# Side-chain changes in a nanobody against a DUF2470 protein

The starting design is a 120-residue nanobody modelled against a DUF2470 domain-containing protein from a Gammaproteobacteria bacterium, where it straddles a helical surface and the neighbouring strands. All structures and binding outcomes here are computed, and none has been checked by experiment.

Target sequence: MKKLSEDDKDGIIEHMNSDHPDAVLLYLRHYAKLPLSESGVIVDVEENEIKVKATIRNKNSGELKNAMVVIPLIRRVETIKEAEHVMVEMFLAAKKALEV

Starting nanobody: QVQLQESGGGSVQAGGSLRLSCVASGSIKRIILTDWYRQAPGKQRELVAGIASSRQTNYGDFVKGRFTISRDNAKNTVYLQMDSLKPEDTAVYYCAAFVRSRSAPRPYYWGHGTQVTVSS

Modelled complex:
Amino acid sequence: MKKLSEDDKDGIIEHMNSDHPDAVLLYLRHYAKLPLSESGVIVDVEENEIKVKATIRNKNSGELKNAMVVIPLIRRVETIKEAEHVMVEMFLAAKKALEV
Amino acid sequence: QVQLQESGGGSVQAGGSLRLSCVASGSIKRIILTDWYRQAPGKQRELVAGIASSRQTNYGDFVKGRFTISRDNAKNTVYLQMDSLKPEDTAVYYCAAFVRSRSAPRPYYWGHGTQVTVSS
């Protein structure tokens, strides 16, 4: 049974952060329910979740803070192709839900 | 493990400039984020700027375009260019790195800090 190697995870992280920071932000706003997120960086990927270092504005104080946020994937993935498919599906669903 | 060495701090008059450097060494392959934090006497440590391995950047609100974070991958160095410095910027500045690691009890590493003092 195939699983994500550490090199696979490195590649997914670099690709998403480099080419799709907009998707990462939408994951925070939609799936993590953090509408005041201003940015995020994927710092880890596992077969069933991603971990994101988010920068979030506090509504009351107006201060920015960093938080470590775990976002479950909508399905378990065991290959790079599965991870790519799921992340695209999640991005499109988040775009639709947030009307962007 | 990862070691972070800050440099470039010092004293400067208001309106002046400084460039801080953070050199990373050790097991640096999986550093995903490098951040600059600062702490003034009697205040909580606060985010100044961060840069990802992807070069995505973020800044604290008080920066207001005065500081620029950048990285040089060939030198394993992250820079903080600080322009238009104000007395309020006086603080110890810390470099911090987030490392993707399964076995580390804490994935975040800190430098020792470098003092920045801005005179009026």

Numbering runs sequentially along each chain, without an antibody scheme. The binder's Lys29 and Arg30 in CDR1, with Arg100 and Arg102 in CDR3, face an acidic helical patch made of target Glu6, Asp7 and Asp10. On the strands, binder Ile32, Leu33, Ala52 and Phe98 cover target Val41, Val43 and Met68, while binder Asp35 forms a salt bridge with target Lys53. This design is the first current lead, and each variant is built on and compared with the current lead.

## Ile32→Ala and Arg102→Ser

With these changes, the binder is expected to bind about as tightly. Ala32 still touches target Val43 but no longer reaches Ile13. Ser102 gives up a salt bridge to target Glu6, but also removes a positive charge near target Lys9. New contacts, including a salt bridge from binder Arg30 to target Glu6, may offset the losses. Neither change is kept.

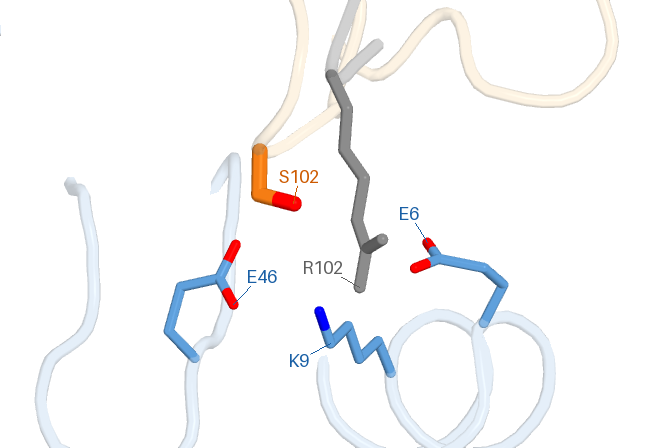
Arg102→Ser near target Glu6, Lys9 and Glu46, with the old side chain gray, the new one orange and target residues blue. The close-ups each come from a single predicted structure, whose polar contacts are dashed; the discussion ignores those that don't recur across predictions.

## Lys29→Leu, Phe98→Leu and Arg100→Lys

After these changes, predicted affinity falls sharply, and all are discarded. Lys29 had paired with target Asp7, Phe98 had covered target Val43 and Met68, and Arg100 had bridged target Glu6 and Asp10. The variant cannot be placed reliably, so its contacts are unknown. One possible cause is that lysine lacks arginine's broad hydrogen-bonding group.

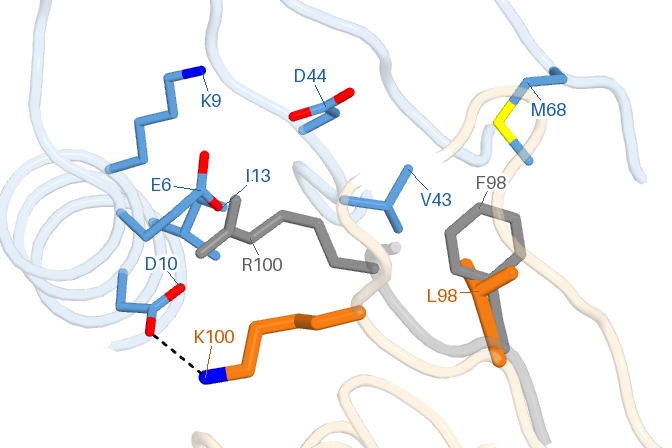
Arg100→Lys and Phe98→Leu with target Glu6, Asp10, Val43 and Met68.

## Leu33→Val, Arg102→Leu and Ala104→Gly

Here predicted binding goes up, and the variant becomes the current lead. Val33 stays against target Lys53 and exchanges target Val43 for Val41. Leu102 rests on target Glu6, losing the salt bridge but plausibly relieving repulsion from target Lys9. Position 104 makes no lasting contact in either form. No single change can be credited.

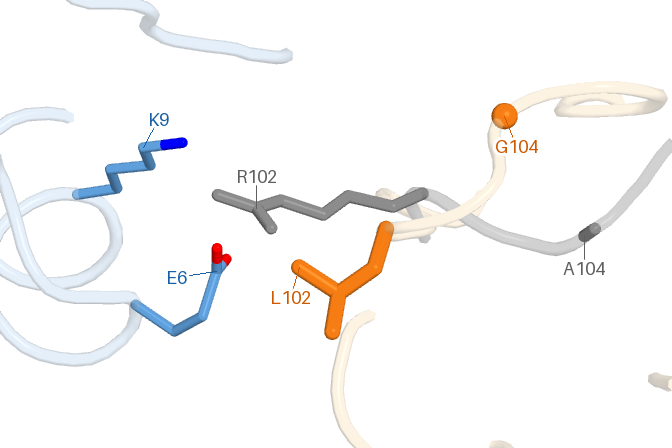
Arg102→Leu and Ala104→Gly with target Glu6 and Lys9.

## Val33→Leu and Arg55→Gly

In modelled binding, this variant is essentially unchanged, and the current lead stands. Leu33 returns from target Val41 to Val43, and position 55 has no stable partner before or after. Position 33 therefore seems to accept either aliphatic side chain.

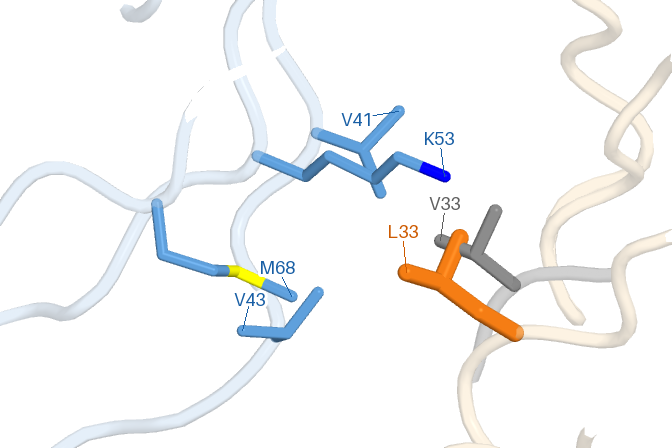
Val33→Leu with target Val41, Val43, Lys53 and Met68.

## Asp35→Ser, Ala52→Phe and Ser54→Gly

This variant's computed affinity drops steeply, and it is set aside. No dependable binding arrangement emerges. Serine cannot reproduce Asp35's salt bridge to target Lys53, phenylalanine may be too large for Ala52's place against target Val41, and glycine removes the side chain that met target Asn17 and Ser18. Any of these could contribute.

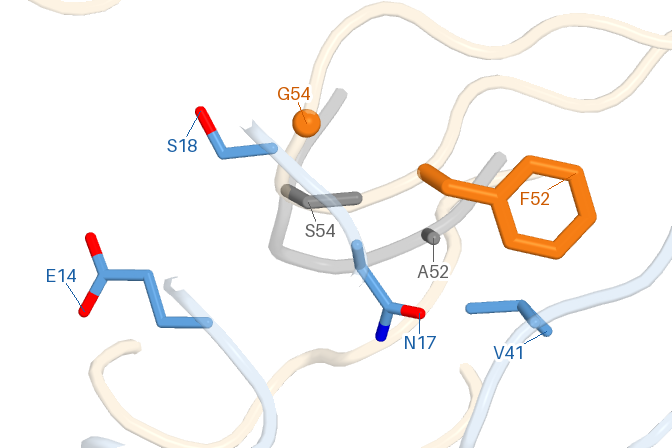
Ala52→Phe and Ser54→Gly with target Glu14, Asn17, Ser18 and Val41.

## Gln56→Gly, Val99→Ile and Tyr108→Glu

The prediction is that these changes greatly weaken binding, so none is kept. Gly56 loses glutamine's hydrogen bond to the backbone of target Gly40. Positions 99 and 108 make no persistent contact in either design, yet binder Phe98 shifts from target Val43 to Lys53, suggesting an indirect disturbance of CDR3.

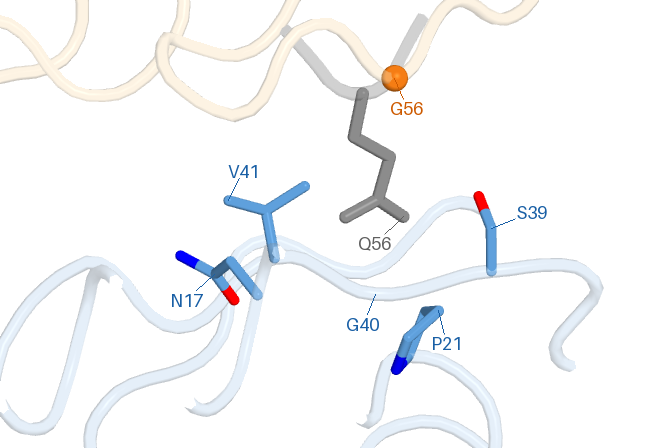
Gln56→Gly with target Asn17, Gly40 and Val41.

## Gln56→Thr

With Gln56→Thr alone, the binder is expected to bind less tightly. The hydrogen bond to target Gly40 disappears again, as does binder Arg100's contact with target Lys9. Threonine is polar, but probably too short to reach the target backbone. Gln56 stays.

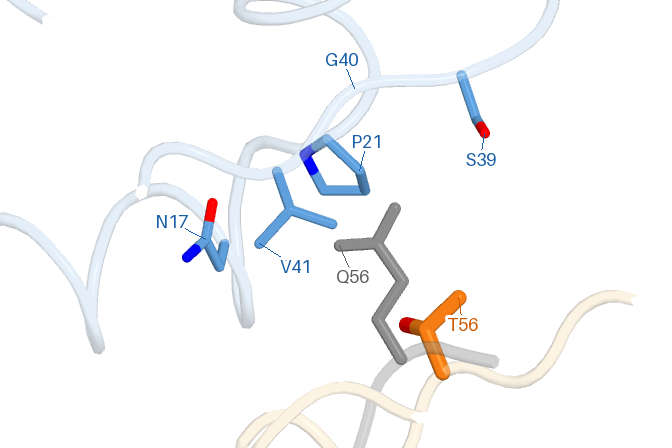
Gln56→Thr with target Asn17, Gly40 and Val41.

## Lys29→Ala and Phe98→Tyr

Following this pair of changes, predicted affinity increases, and both enter the current lead. Tyr98 preserves the ring's contacts with target Val43 and Met68, adds one with target Lys51, and hydrogen-bonds to target Asp44. Lys29 had already lost its original salt bridge, so alanine sacrifices no stable contact. Tyrosine offers the visible explanation, but the pair does not isolate it.

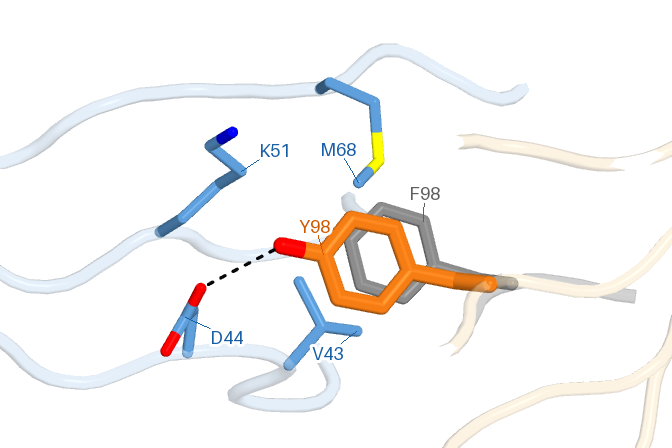
Phe98→Tyr with target Val43, Asp44, Lys51 and Met68.

## Pro107→Gly

For Pro107→Gly, modelled binding goes up, and the change is carried forward. Neither residue holds the target directly. Elsewhere, binder Arg30 trades target Asp7 and Asp10 for Glu14, and binder Asp35 gains a hydrogen bond to target Asn66. A freer backbone may let CDR3 settle differently, though the contacts do not establish this.

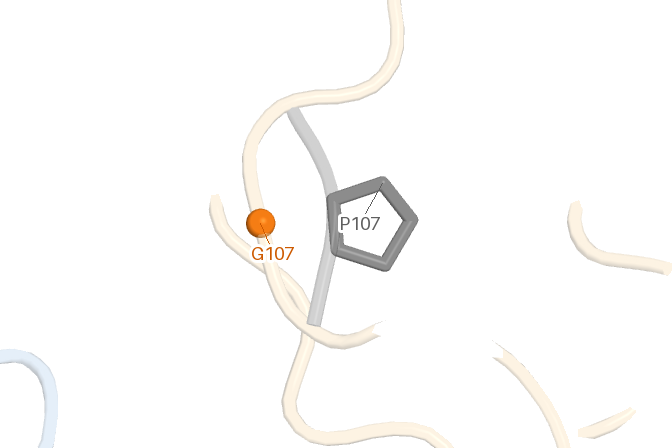
Pro107→Gly, with no target residue near enough to be drawn.

## Tyr98→Phe

In predicted binding, this reversal is about neutral, and Tyr98 remains. Phenylalanine loses the hydrogen bond to target Asp44 but lies against target Val43, Lys51 and Met68. The ring thus appears to matter more than the hydroxyl, which cautions against crediting that hydrogen bond for the earlier gain.

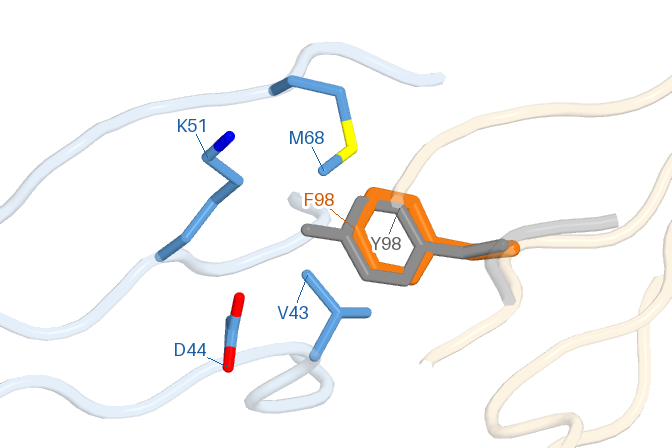
Tyr98→Phe with target Val43, Asp44, Lys51 and Met68.

## Ile32→Leu and Asp35→Asn

The variant's predicted affinity decreases greatly, and it is dropped. It finds no convincing position on the target. Ile32 had touched target Ile13 and Val43, and Asp35 had engaged target Lys53 and Asn66. Asparagine keeps aspartate's size without its charge, implicating the salt bridge, although leucine's different branching may also count.

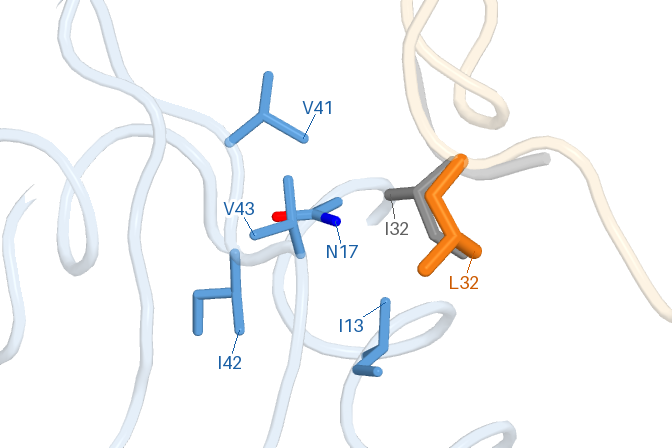
Ile32→Leu, overlaid on the earlier design's pose, with target Ile13 and Val43.

## Ala52→Arg and Tyr108→Leu

These changes are expected to weaken binding severely, and neither is adopted. Arg52 still touches target Val41 and adds a hydrogen bond to the backbone of target Gly40, but binder Val33 and Ser54 lose contact with target Val41 and Asn17, respectively. Its bulk may displace these neighbours. Leu108 also forfeits tyrosine's contact with target Met68.

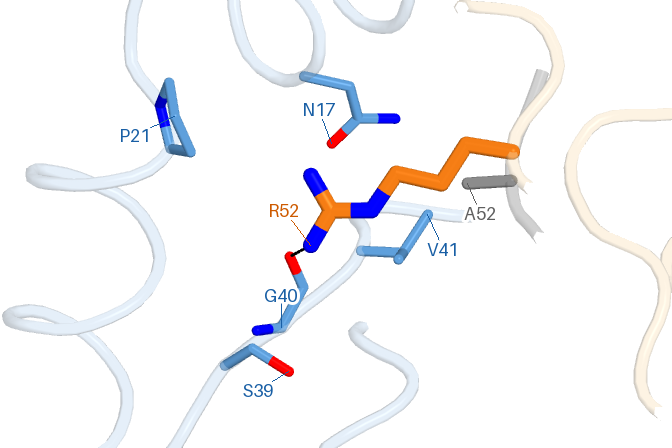
Ala52→Arg with target Asn17, Gly40 and Val41.

## Asp35→Leu and Arg106→Trp

With this pair, the binder is expected to bind far less tightly, so the current lead holds. There is no trustworthy model of the complex. In the lead, Asp35 pairs with target Lys53, and Arg106 with target Glu6 and Asp44. Hydrophobic replacements presumably leave both charged sites poorly matched.

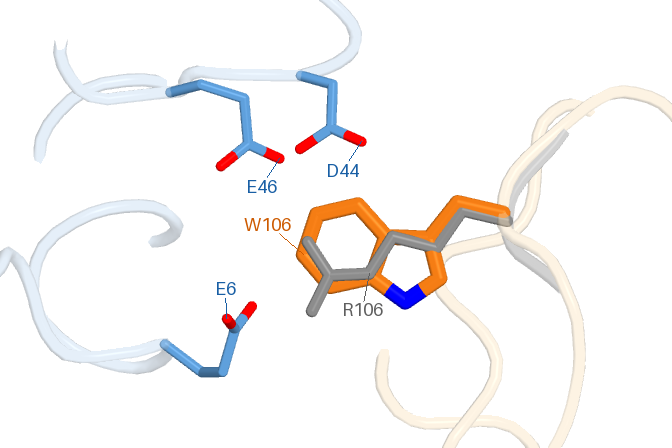
Arg106→Trp, overlaid on the earlier design's pose, with target Glu6, Asp44 and Glu46.

## Ile28→Val and Pro105→Thr

After these changes, computed affinity rises, and the variant becomes the current lead. Neither position has a lasting target contact, before or after. Binder Ser53 gains a hydrogen bond to target Glu14 and binder Arg30 regains target Asp10, while binder Arg100 loses its salt bridge to target Glu6. These mixed shifts do not clearly explain the gain.

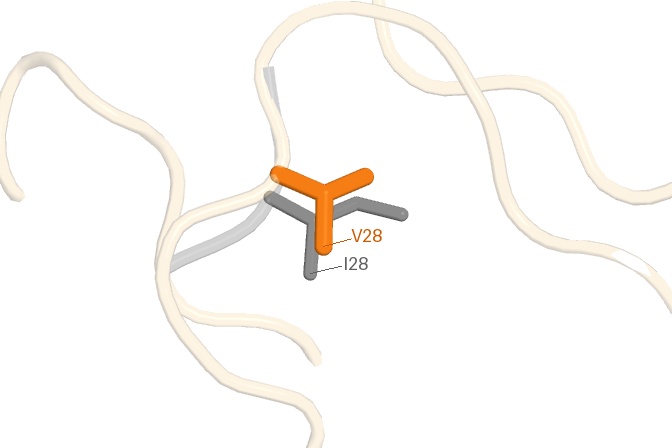
Ile28→Val, with no target residue near enough to be drawn.

## Ser54→Ile and Arg100→Phe

Here predicted binding goes down sharply, and both changes are rejected. Ile54 still meets target Asn17 and Ser18, but the hydrogen bonds from binder positions 53 and 54 to target Glu14 vanish. Phe100 lies against target Lys9, Asp10, Ile13 and Asp44, without arginine's salt bridges to target Asp7 and Asp10. Packing seems a poor substitute for these polar interactions.

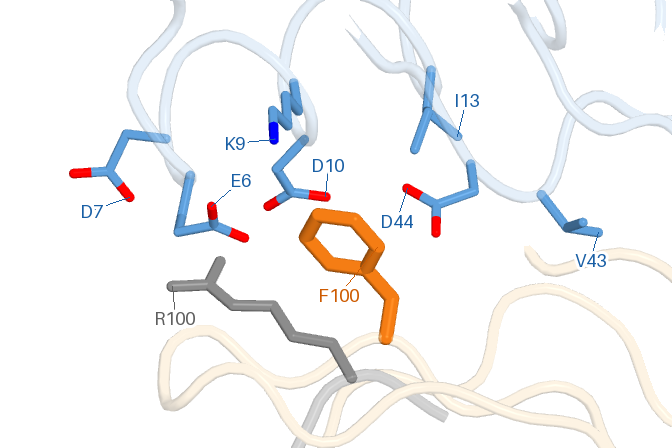
Arg100→Phe with target Asp7, Lys9, Asp10, Ile13 and Asp44.

## Tyr98→Ser and Arg106→Ser

In modelled binding, this variant is impaired, and it is not kept. Ser98 retains target Val43 but loses Lys51 and Met68. Arg106 had formed salt bridges with target Glu6, Asp10 and Asp44, whereas serine only grazes the last. Binder Arg100 takes over target Glu6 and Asp44, perhaps cushioning the loss.

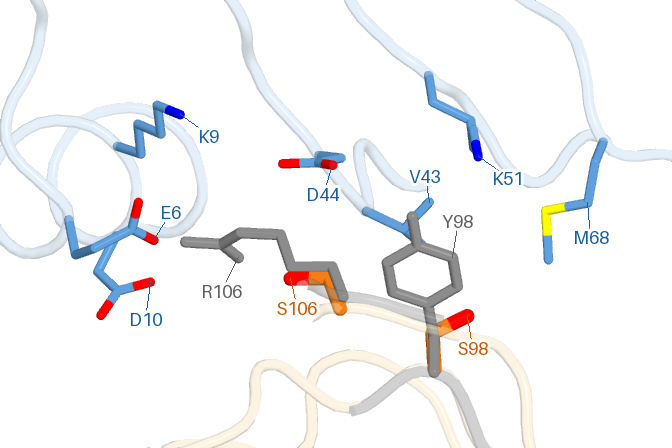
Arg106→Ser and Tyr98→Ser with target Glu6, Asp10, Val43, Asp44, Lys51 and Met68.

## Gln56→His

The variant's predicted affinity is roughly maintained, and the current lead keeps glutamine. Gln56 now hydrogen-bonds to the backbone of target Asn17; histidine does likewise and also touches target Ser18. Together with the threonine result, this suggests that the position needs a polar group with sufficient reach.

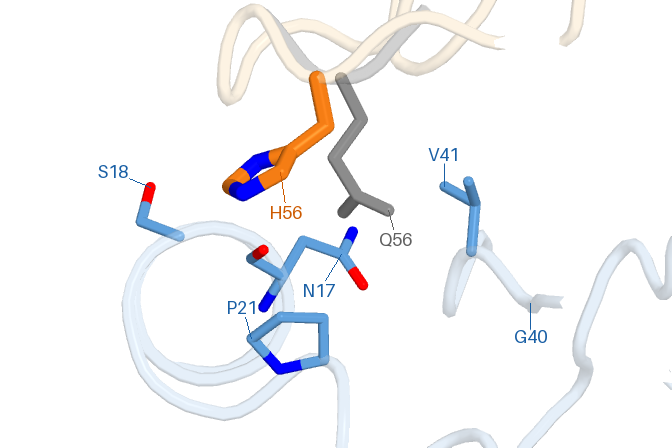
Gln56→His with target Asn17, Ser18 and Gly40.

## Arg30→Glu, Val33→Leu and Arg100→Tyr

The expectation is that these changes weaken binding greatly, and none is retained. The binder's placement becomes uncertain. Both arginines had paired with target Asp10, and Arg100 also with target Asp7, so reversing one charge and removing the other probably mismatches the acidic patch. Leucine at position 33, beside target Lys53, was tolerated earlier and is a less likely cause.

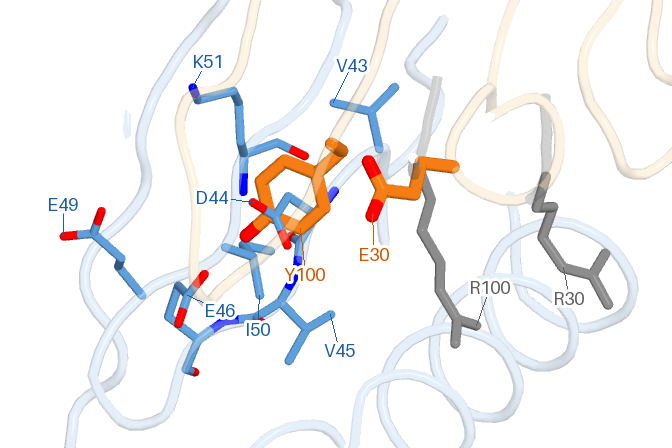
Arg100→Tyr and Arg30→Glu, overlaid on the earlier design's pose, with target Asp44, Glu46, Glu49 and Lys51.

## The final design and what the target favors

The best design carries Ile28→Val, Lys29→Ala, Leu33→Val, Phe98→Tyr, Arg102→Leu, Ala104→Gly, Pro105→Thr and Pro107→Gly. It is predicted to bind far better than the start, with a confidently modelled interface.

Final nanobody: QVQLQESGGGSVQAGGSLRLSCVASGSVARIIVTDWYRQAPGKQRELVAGIASSRQTNYGDFVKGRFTISRDNAKNTVYLQMDSLKPEDTAVYYCAAYVRSLSGTRGYYWGHGTQVTVSS

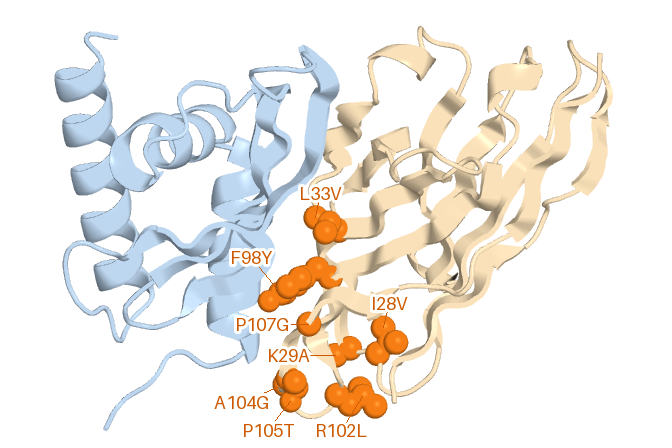
The final complex, with the target pale blue, the binder pale orange and side chains that differ from the start as orange spheres.

The predictions favor matched charges: binder arginines at 30, 100 and 106 facing target Glu6, Asp7, Asp10 and Asp44, and binder Asp35 opposite target Lys53. Over the strands, they favor an aromatic ring at binder position 98 against target Val43 and Met68, valine or leucine at binder position 33, and a small residue at binder position 52 against target Val41. In the binder's CDR2, Ser53 and Ser54 hydrogen-bond to target Glu14, and glutamine or histidine at 56 reaches the target backbone. Replacing the binder's Pro107 with glycine also helps, apparently indirectly.

The predictions argue against shortening binder residue 56, neutralizing Asp35, enlarging Ala52, or replacing Tyr108 or the three interface arginines. Only the first of these warnings rests on a single change; the others are inferred from changes made in combination.